The starting design is a 64-residue minibinder that lays its second and third helices against a mostly helical face of its target, a HepT-like domain-containing protein from Chloroflexota.

Target sequence: MTPIQIERLAAEIENELEHLERIKTQIEEAGSRFGATAPDGFEIQGVALVLHDFYNAAENIFKRIALELGEGLPQGGEWHAVLLRNMTLRIPTLRPPVIRGETASSLDEFRRFRHRVRHAYGFTLRWSTLRGLLTEFDEAYHALVADVRQFVTFLKTMAKAD

Starting binder sequence: MREPTAEEYLQLVRRALRESIFVRDPEERAYLEGFAEELKRRAEESGFARLYYSVFDALLRFIQ

This is the structural model for those sequences.
Amino acid sequence: MTPIQIERLAAEIENELEHLERIKTQIEEAGSRFGATAPDGFEIQGVALVLHDFYNAAENIFKRIALELGEGLPQGGEWHAVLLRNMTLRIPTLRPPVIRGETASSLDEFRRFRHRVRHAYGFTLRWSTLRGLLTEFDEAYHALVADVRQFVTFLKTMAKAD
Amino acid sequence: MREPTAEEYLQLVRRALRESIFVRDPEERAYLEGFAEELKRRAEESGFARLYYSVFDALLRFIQ
Repeated sequence: MTPIQIERLAAEIENELEHLERIKTQIEEAGSRFGATAPDGFEIQGVALVLHDFYNAAENIFKRIALELGEGLPQGGEWHAVLLRNMTLRIPTLRPPVIRGETASSLDEFRRFRHRVRHAYGFTLRWSTLRGLLTEFDEAYHALVADVRQFVTFLKTMAKAD
Repeated sequence: MREPTAEEYLQLVRRALRESIFVRDPEERAYLEGFAEELKRRAEESGFARLYYSVFDALLRFIQ
């Protein structure tokens, strides 16, 4: 990759981090609103969409990295799970890990949840499931952002080394 | 620039549904449109309208 291509990738990741911060605010609002009072069925579906958007934003970062660095996207029906796992790998001569294994483990519950929301019309969502994800969100978000920011630092260092 | 009104968000959802390559089943489209109509009503009536606008954004990304 040229230095300009690397700088563009870094800028695109930073834009997605800004989007993630807005989603964090949205999830915090849901936690505050429903901390003491359970949501109704409509509100449960609304929260589910916001949680779906969280993992979607994280995955967009991973897809950009895989495509822009020439790794390509995984193939097959399990490609979402494979992509997440691939982000924990060091790829010699190409890149360090994008995220730690612990970060990927935290994100995997959100990936599985997004899959259920996406592919199951009329899927009955339980508040206890969403409440569990909301409880775990803060750790997952901060781990993701910290690891991705460290990867952006790597990209910027690589662009300068030319 | 300025955030869309609840009515403008509803119209954006309707347009996204018409153009979606992922949401083609007429029953799913009707469900999601009905969901967006209820979102609009709640956003206009609620003191917590910001949450419902957040849900609108997430819905648009879900459809697209």

The binder's helix 2 gathers around target F42, close to the acidic D40 and E43. Its helix 3 stretches from target R33 and F34, past G46 and L49, to D53. All structures and binding effects described here are computed, and none has been measured. Each mutant is built from the best design so far, called the baseline, and compared with it.

## R42A

Binder R42, on helix 2, forms salt bridges with target D40 and E43 and leans on F42. With alanine in its place, the mutant ranks lower and is set aside. It has no reliable modelled pose, but a likely cost is the positive charge that matched the acidic patch.

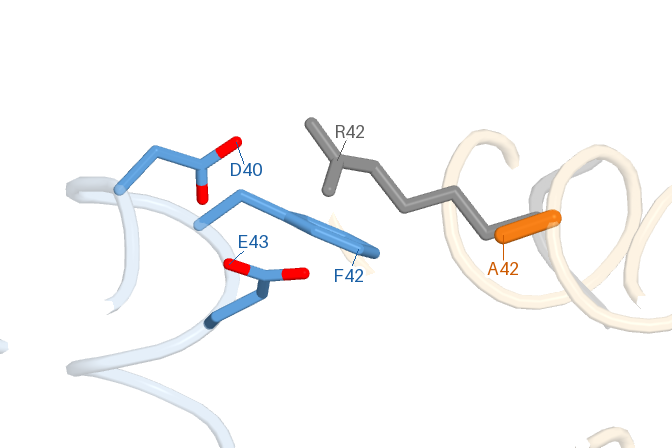
R42A beside target D40, F42 and E43, with the old side chain in gray, the new one in orange and target residues in blue. The close-ups each come from a single predicted structure, whose polar contacts are dashed; a bond that most other predictions lack is treated as absent in the text.

## E28Y

Earlier in helix 2, binder E28 rests against target Y121. Changing it to tyrosine increases predicted affinity, and this mutant becomes the baseline. Y28 touches the same target residue, and its uncharged ring probably makes a better neighbour for an aromatic side chain than a carboxylate does.

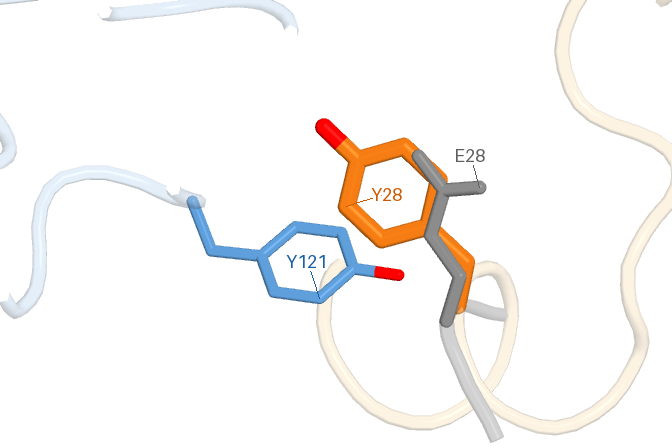
E28Y next to target Y121.

## Y52V

Binder Y52, on helix 3, lies against target F42 and hydrogen bonds to E43. Valine here makes the modelled interaction much weaker, so tyrosine stays. The mutant cannot be placed with confidence. Valine is short and has no hydroxyl, so it presumably does neither of tyrosine's jobs.

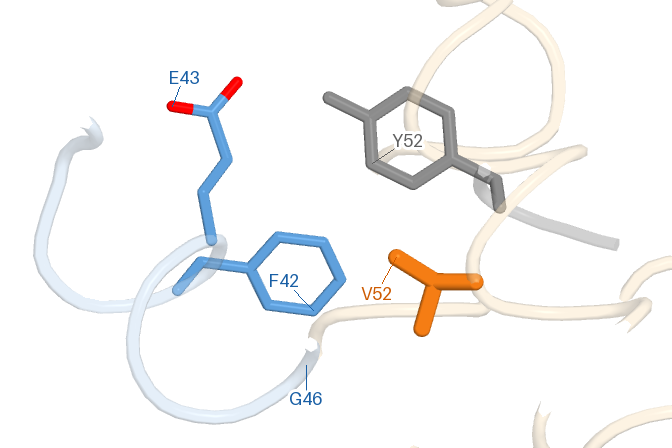
Y52V with target F42, E43 and G46.

## F35I

The ring of binder F35, in helix 2, contacts target F42, Q45 and L49. The isoleucine mutant ranks far lower and is dropped.

I35 reaches only F42. Binder Y31 gains a hydrogen bond to the backbone of target G122, but binder L51 and Y52 lose their packing against target A30 and F42, respectively. A compact, branched side chain seems unable to cover the surface that the ring did.

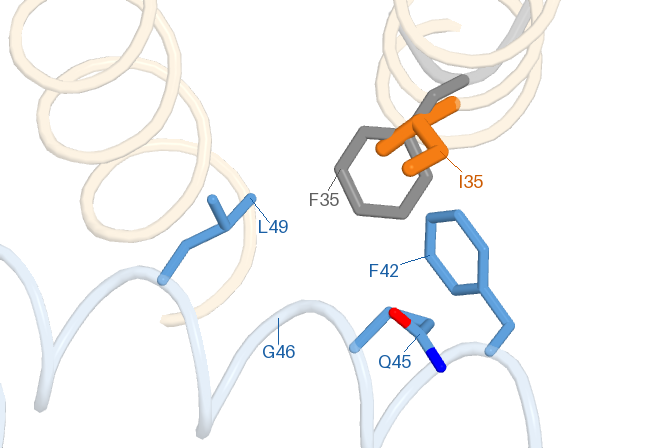
F35I among target F42, Q45, G46 and L49.

## F35N and L51N

Asparagine replaces both binder F35, which meets target F42, Q45 and L49, and binder L51, which meets A30 and F34 from helix 3. Predicted affinity decreases sharply, and neither change is kept. No dependable pose emerges. Small polar groups probably suit these largely nonpolar sites poorly, though their separate costs are unknown.

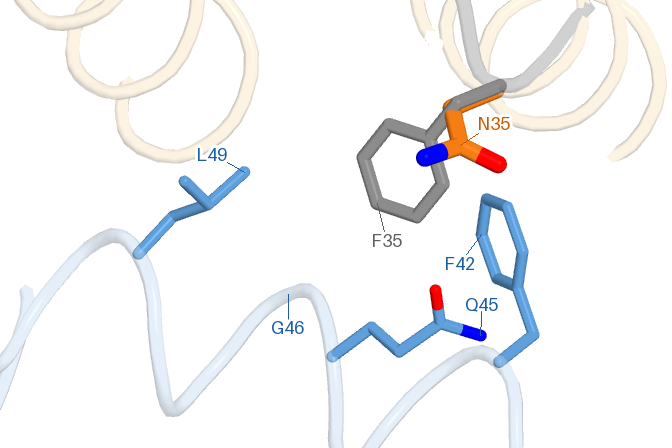
F35N, with the mutant laid onto the earlier design's pose, near target F42, Q45, G46 and L49.

## F35Y

This change adds a hydroxyl to binder F35, the ring sitting against target F42, Q45 and L49. The modelled interaction gets stronger, and F35Y joins E28Y in the baseline.

Y35 still presses on F42 and Q45, though no longer on L49, and hydrogen bonds to the target backbone at F42 and G46. Binder L51 also picks up target R33. The likely advantage is that tyrosine keeps the ring while adding a polar anchor to the backbone.

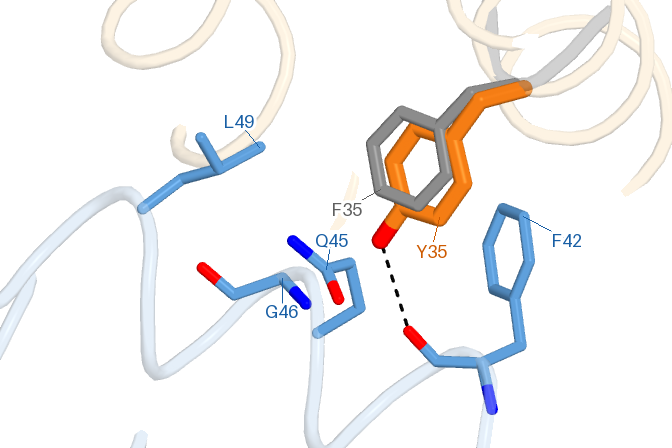
F35Y with target F42, Q45, G46 and L49.

## Y35K and R61Q

Lysine replaces binder Y35, with its backbone hydrogen bonds and packing against target F42 and Q45. Glutamine replaces binder R61 on helix 3, which hydrogen bonds to target H19 and forms a salt bridge with D53. The pair ranks far lower, leaving the baseline as it is. The pose is uncertain. Losing the anchored ring is a plausible cause, but this mutant cannot separate the changes.

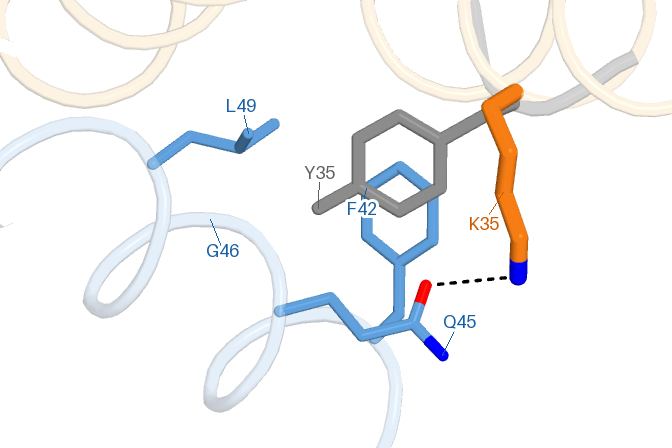
Y35K beside target F42, Q45, G46 and L49.

## E38F

Binder E38, in helix 2, flanks target F42. When it becomes phenylalanine, predicted affinity decreases steeply, and the change is discarded. There is no trustworthy pose to inspect, and the original contact does not explain why another ring is so costly.

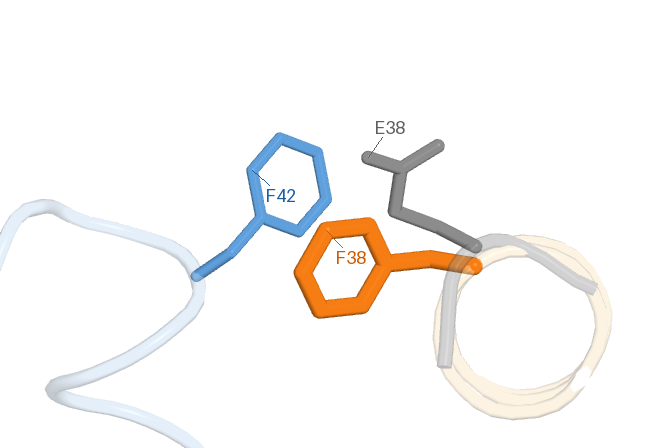
E38F next to target F42.

## Y28E and Y52L

Binder Y28, against target Y121, returns to glutamate, while leucine replaces binder Y52, the partner of target F42 and E43. The modelled interaction gets much weaker, so both tyrosines remain.

E28 still touches Y121, but L52 makes no lasting contact, and binder L51 loses target R33. Both changes may contribute, since one reverses an earlier gain and the other removes a ring and its hydrogen bond.

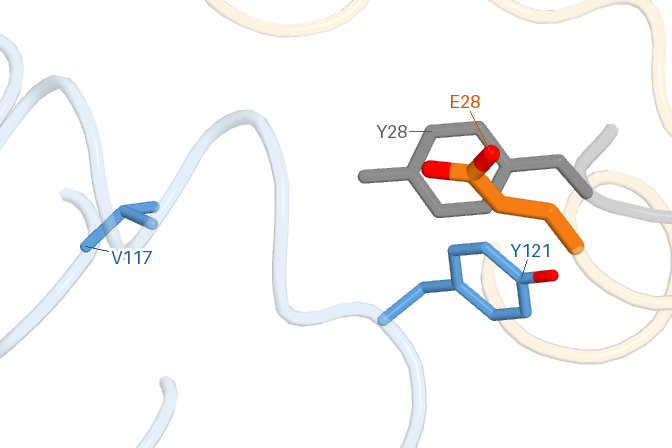
Y28E near target V117 and Y121.

## Y35I and L39W

On helix 2, isoleucine replaces binder Y35, which engages target F42, Q45 and G46, and tryptophan replaces binder L39, which touches F42. This mutant ranks far below the baseline and goes no further.

I35 contacts only Q45, while W39 spreads over target F42, E43 and G46. Binder S54 gains a hydrogen bond to target Q26, but binder Y52 loses F42 and E43, and binder L51 loses F34. Tryptophan may be crowding Y52 out, on top of the loss of the ring at position 35.

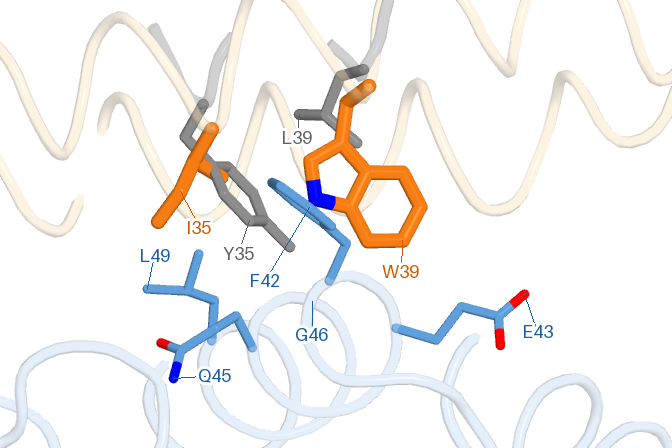
Y35I and L39W with target F42, E43, Q45, G46 and L49.

## E27A

Binder E27, on helix 2, only grazes target Y121. Trimming it to alanine leaves predicted affinity about the same, and the baseline keeps E27. A27 is just as marginal a contact, and binder L51 loses target R33. This side chain appears to contribute little to the interface.

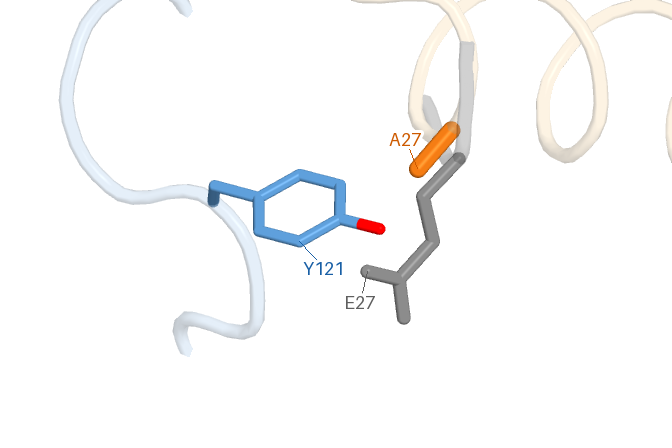
E27A beside target Y121.

## Y28L

Leucine takes the place of binder Y28, which lies against target Y121. The mutant ranks about level with the baseline, so Y28 is retained. L28 also rests on Y121, suggesting that nonpolar surface is enough here and a ring is optional.

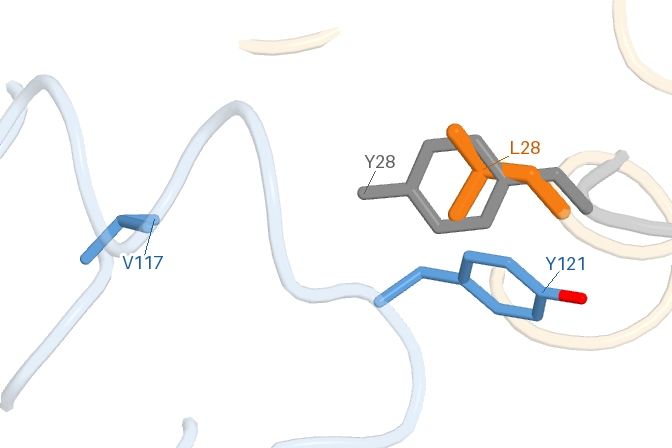
Y28L near target V117 and Y121.

## F22R and V55F

Binder F22, a loop residue with no consistent target contact, becomes arginine. Binder V55, on helix 3 over target G46, becomes phenylalanine. Predicted affinity increases, and both changes enter the baseline.

F55 spans target E43, G46, V47 and V50, and binder L51 gains target E29. Glycine has no side chain, so G46 plausibly leaves a hollow that a ring fills better than valine. R22 sits near target R118, a potentially repulsive pairing. The contacts point toward F55, but neither change is tested alone.

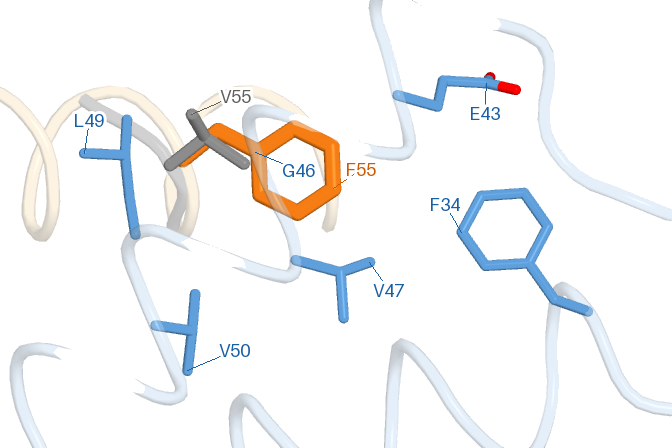
V55F among target F34, E43, G46, V47, L49 and V50.

## R42H and Y52R

Histidine replaces binder R42, which pairs with target D40 and E43, and arginine replaces binder Y52, which contacts target F42 and E43. The modelled interaction becomes far weaker, and the baseline stands.

H42 touches F42 but forms no salt bridges, and R52 only brushes F42. Binder Y35 gains target L49, while binder S54 and D57 lose hydrogen bonds to target E29 and Q26. An arginine at 52 apparently cannot stand in for the one at 42.

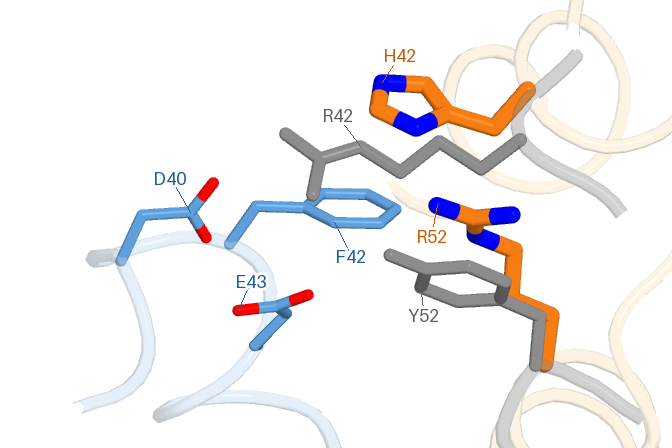
R42H and Y52R with target D40, F42 and E43.

## F55S

Binder F55 covers target E43, G46, V47 and V50. With serine there, the mutant ranks far lower, and F55 stays. Its position on the target is unresolved, but a small polar side chain would probably leave the space over G46 empty.

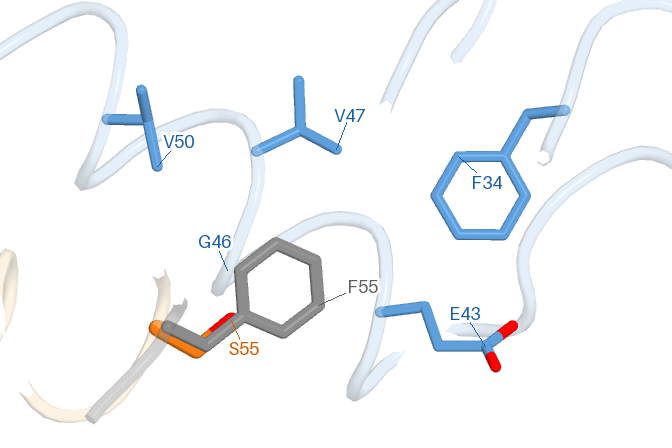
F55S near target F34, E43, G46, V47 and V50.

## Y52K

Here lysine replaces binder Y52, which rests on target F42 and hydrogen bonds to E43. A large decrease in predicted affinity follows, and the change is dropped. No convincing pose is found. Lysine could in principle pair with E43, but a flexible charged chain seems a poor substitute for a rigid ring and its hydroxyl.

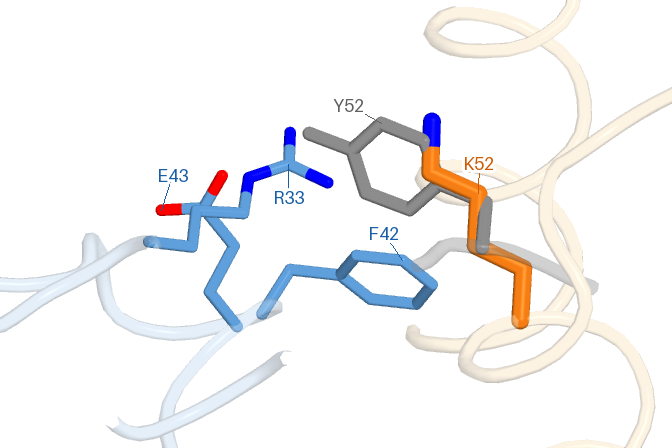
Y52K beside target R33, F42 and E43.

## F48Y

Binder F48, in the loop before helix 3, lies against target R33. Tyrosine leaves the modelled interaction essentially unchanged and is not adopted. Y48 keeps that contact, and binder Y31 gains one with target F123. The added hydroxyl appears to find no useful partner.

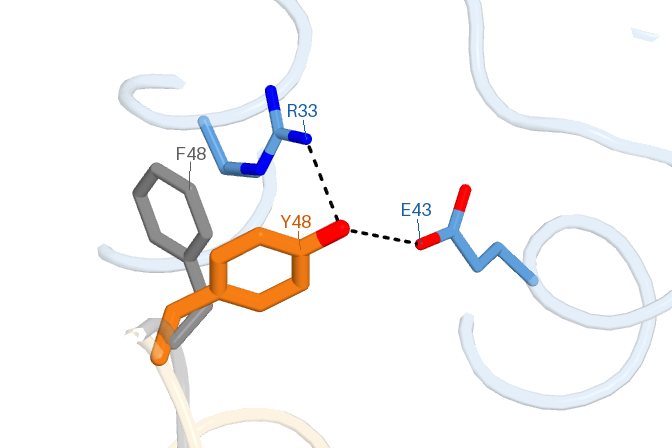
F48Y with target R33 and E43.

## R61N

Asparagine replaces binder R61, which hydrogen bonds to target H19 and forms a salt bridge with D53. Predicted affinity holds roughly steady, and R61 remains in the baseline.

N61 touches and hydrogen bonds to D53. Binder L51 and S54 lose interactions with target E29, and binder D57 loses its hydrogen bond to Q26. The salt bridge seems dispensable, which hints that Y35K was the larger problem when paired with R61Q.

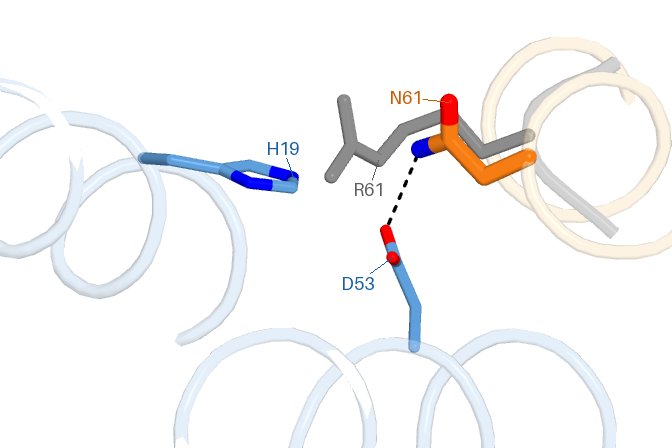
R61N next to target H19 and D53.

## R42Y and D57N

Tyrosine replaces binder R42, the salt bridge partner of target D40 and E43. Asparagine replaces binder D57, which hydrogen bonds from helix 3 to target Q26 and sits near the like-charged D53. The mutant ranks far lower and is not kept.

Y42 hydrogen bonds to D40 and lies against D40, F42 and E43, while N57 has no persistent contact. Binder Y52 and F55 lose packing against target F42 and E43, respectively, and binder S54 loses its hydrogen bond to E29. The missing positive charge is a likely cost, consistent with the other changes at 42, though D57N may share responsibility.

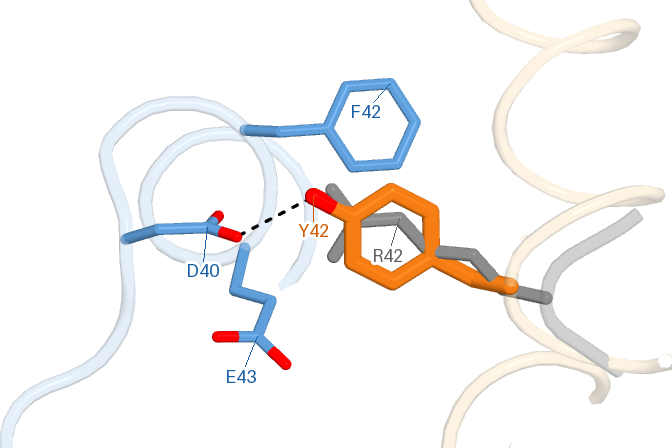
R42Y with target D40, F42 and E43.

## The resulting design

The best design carries F22R, E28Y, F35Y and V55F. It ranks far higher than the starting design, and its interface is predicted with confidence.

Final binder sequence: MREPTAEEYLQLVRRALRESIRVRDPEYRAYLEGYAEELKRRAEESGFARLYYSFFDALLRFIQ

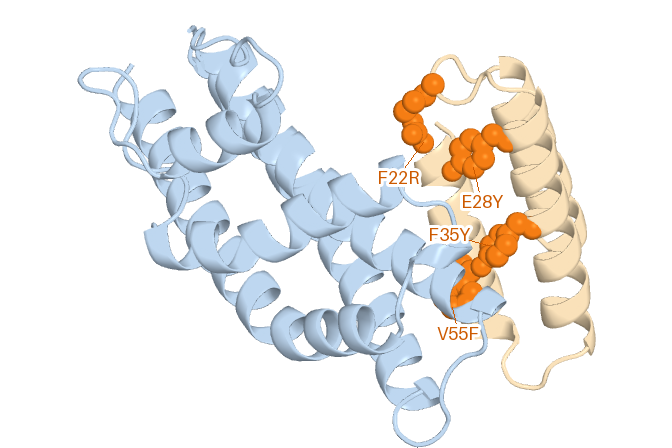
The whole final complex, with the target in pale blue, the binder in pale orange and side chains that differ from the start as orange spheres.

## What this target wants

The predictions favor a binder built around target F42, E43 and G46. They prefer tyrosine at binder position 35, where it both packs and hydrogen bonds to the target backbone, and tyrosine at 52, where it links F42 and E43. Phenylalanine at 55 covers G46 and the nearby valines, and arginine at 42 matches the charge of D40 and E43. Binder L39, L51, A58, L59 and F62 supply further nonpolar contact.

The binder's edges look more forgiving. Alanine at 27, tyrosine at 48 and asparagine at 61 are all tolerated. Tyrosine and leucine do about equally well at 28, although that position is not among the final model's steady contacts.

The predictions argue against trading the central aromatic rings for small, branched or charged side chains, removing the arginine at 42, or putting phenylalanine at 38. Extra bulk is favored where the target appears to have room for it, and is best avoided where it may displace a neighbour such as binder Y52.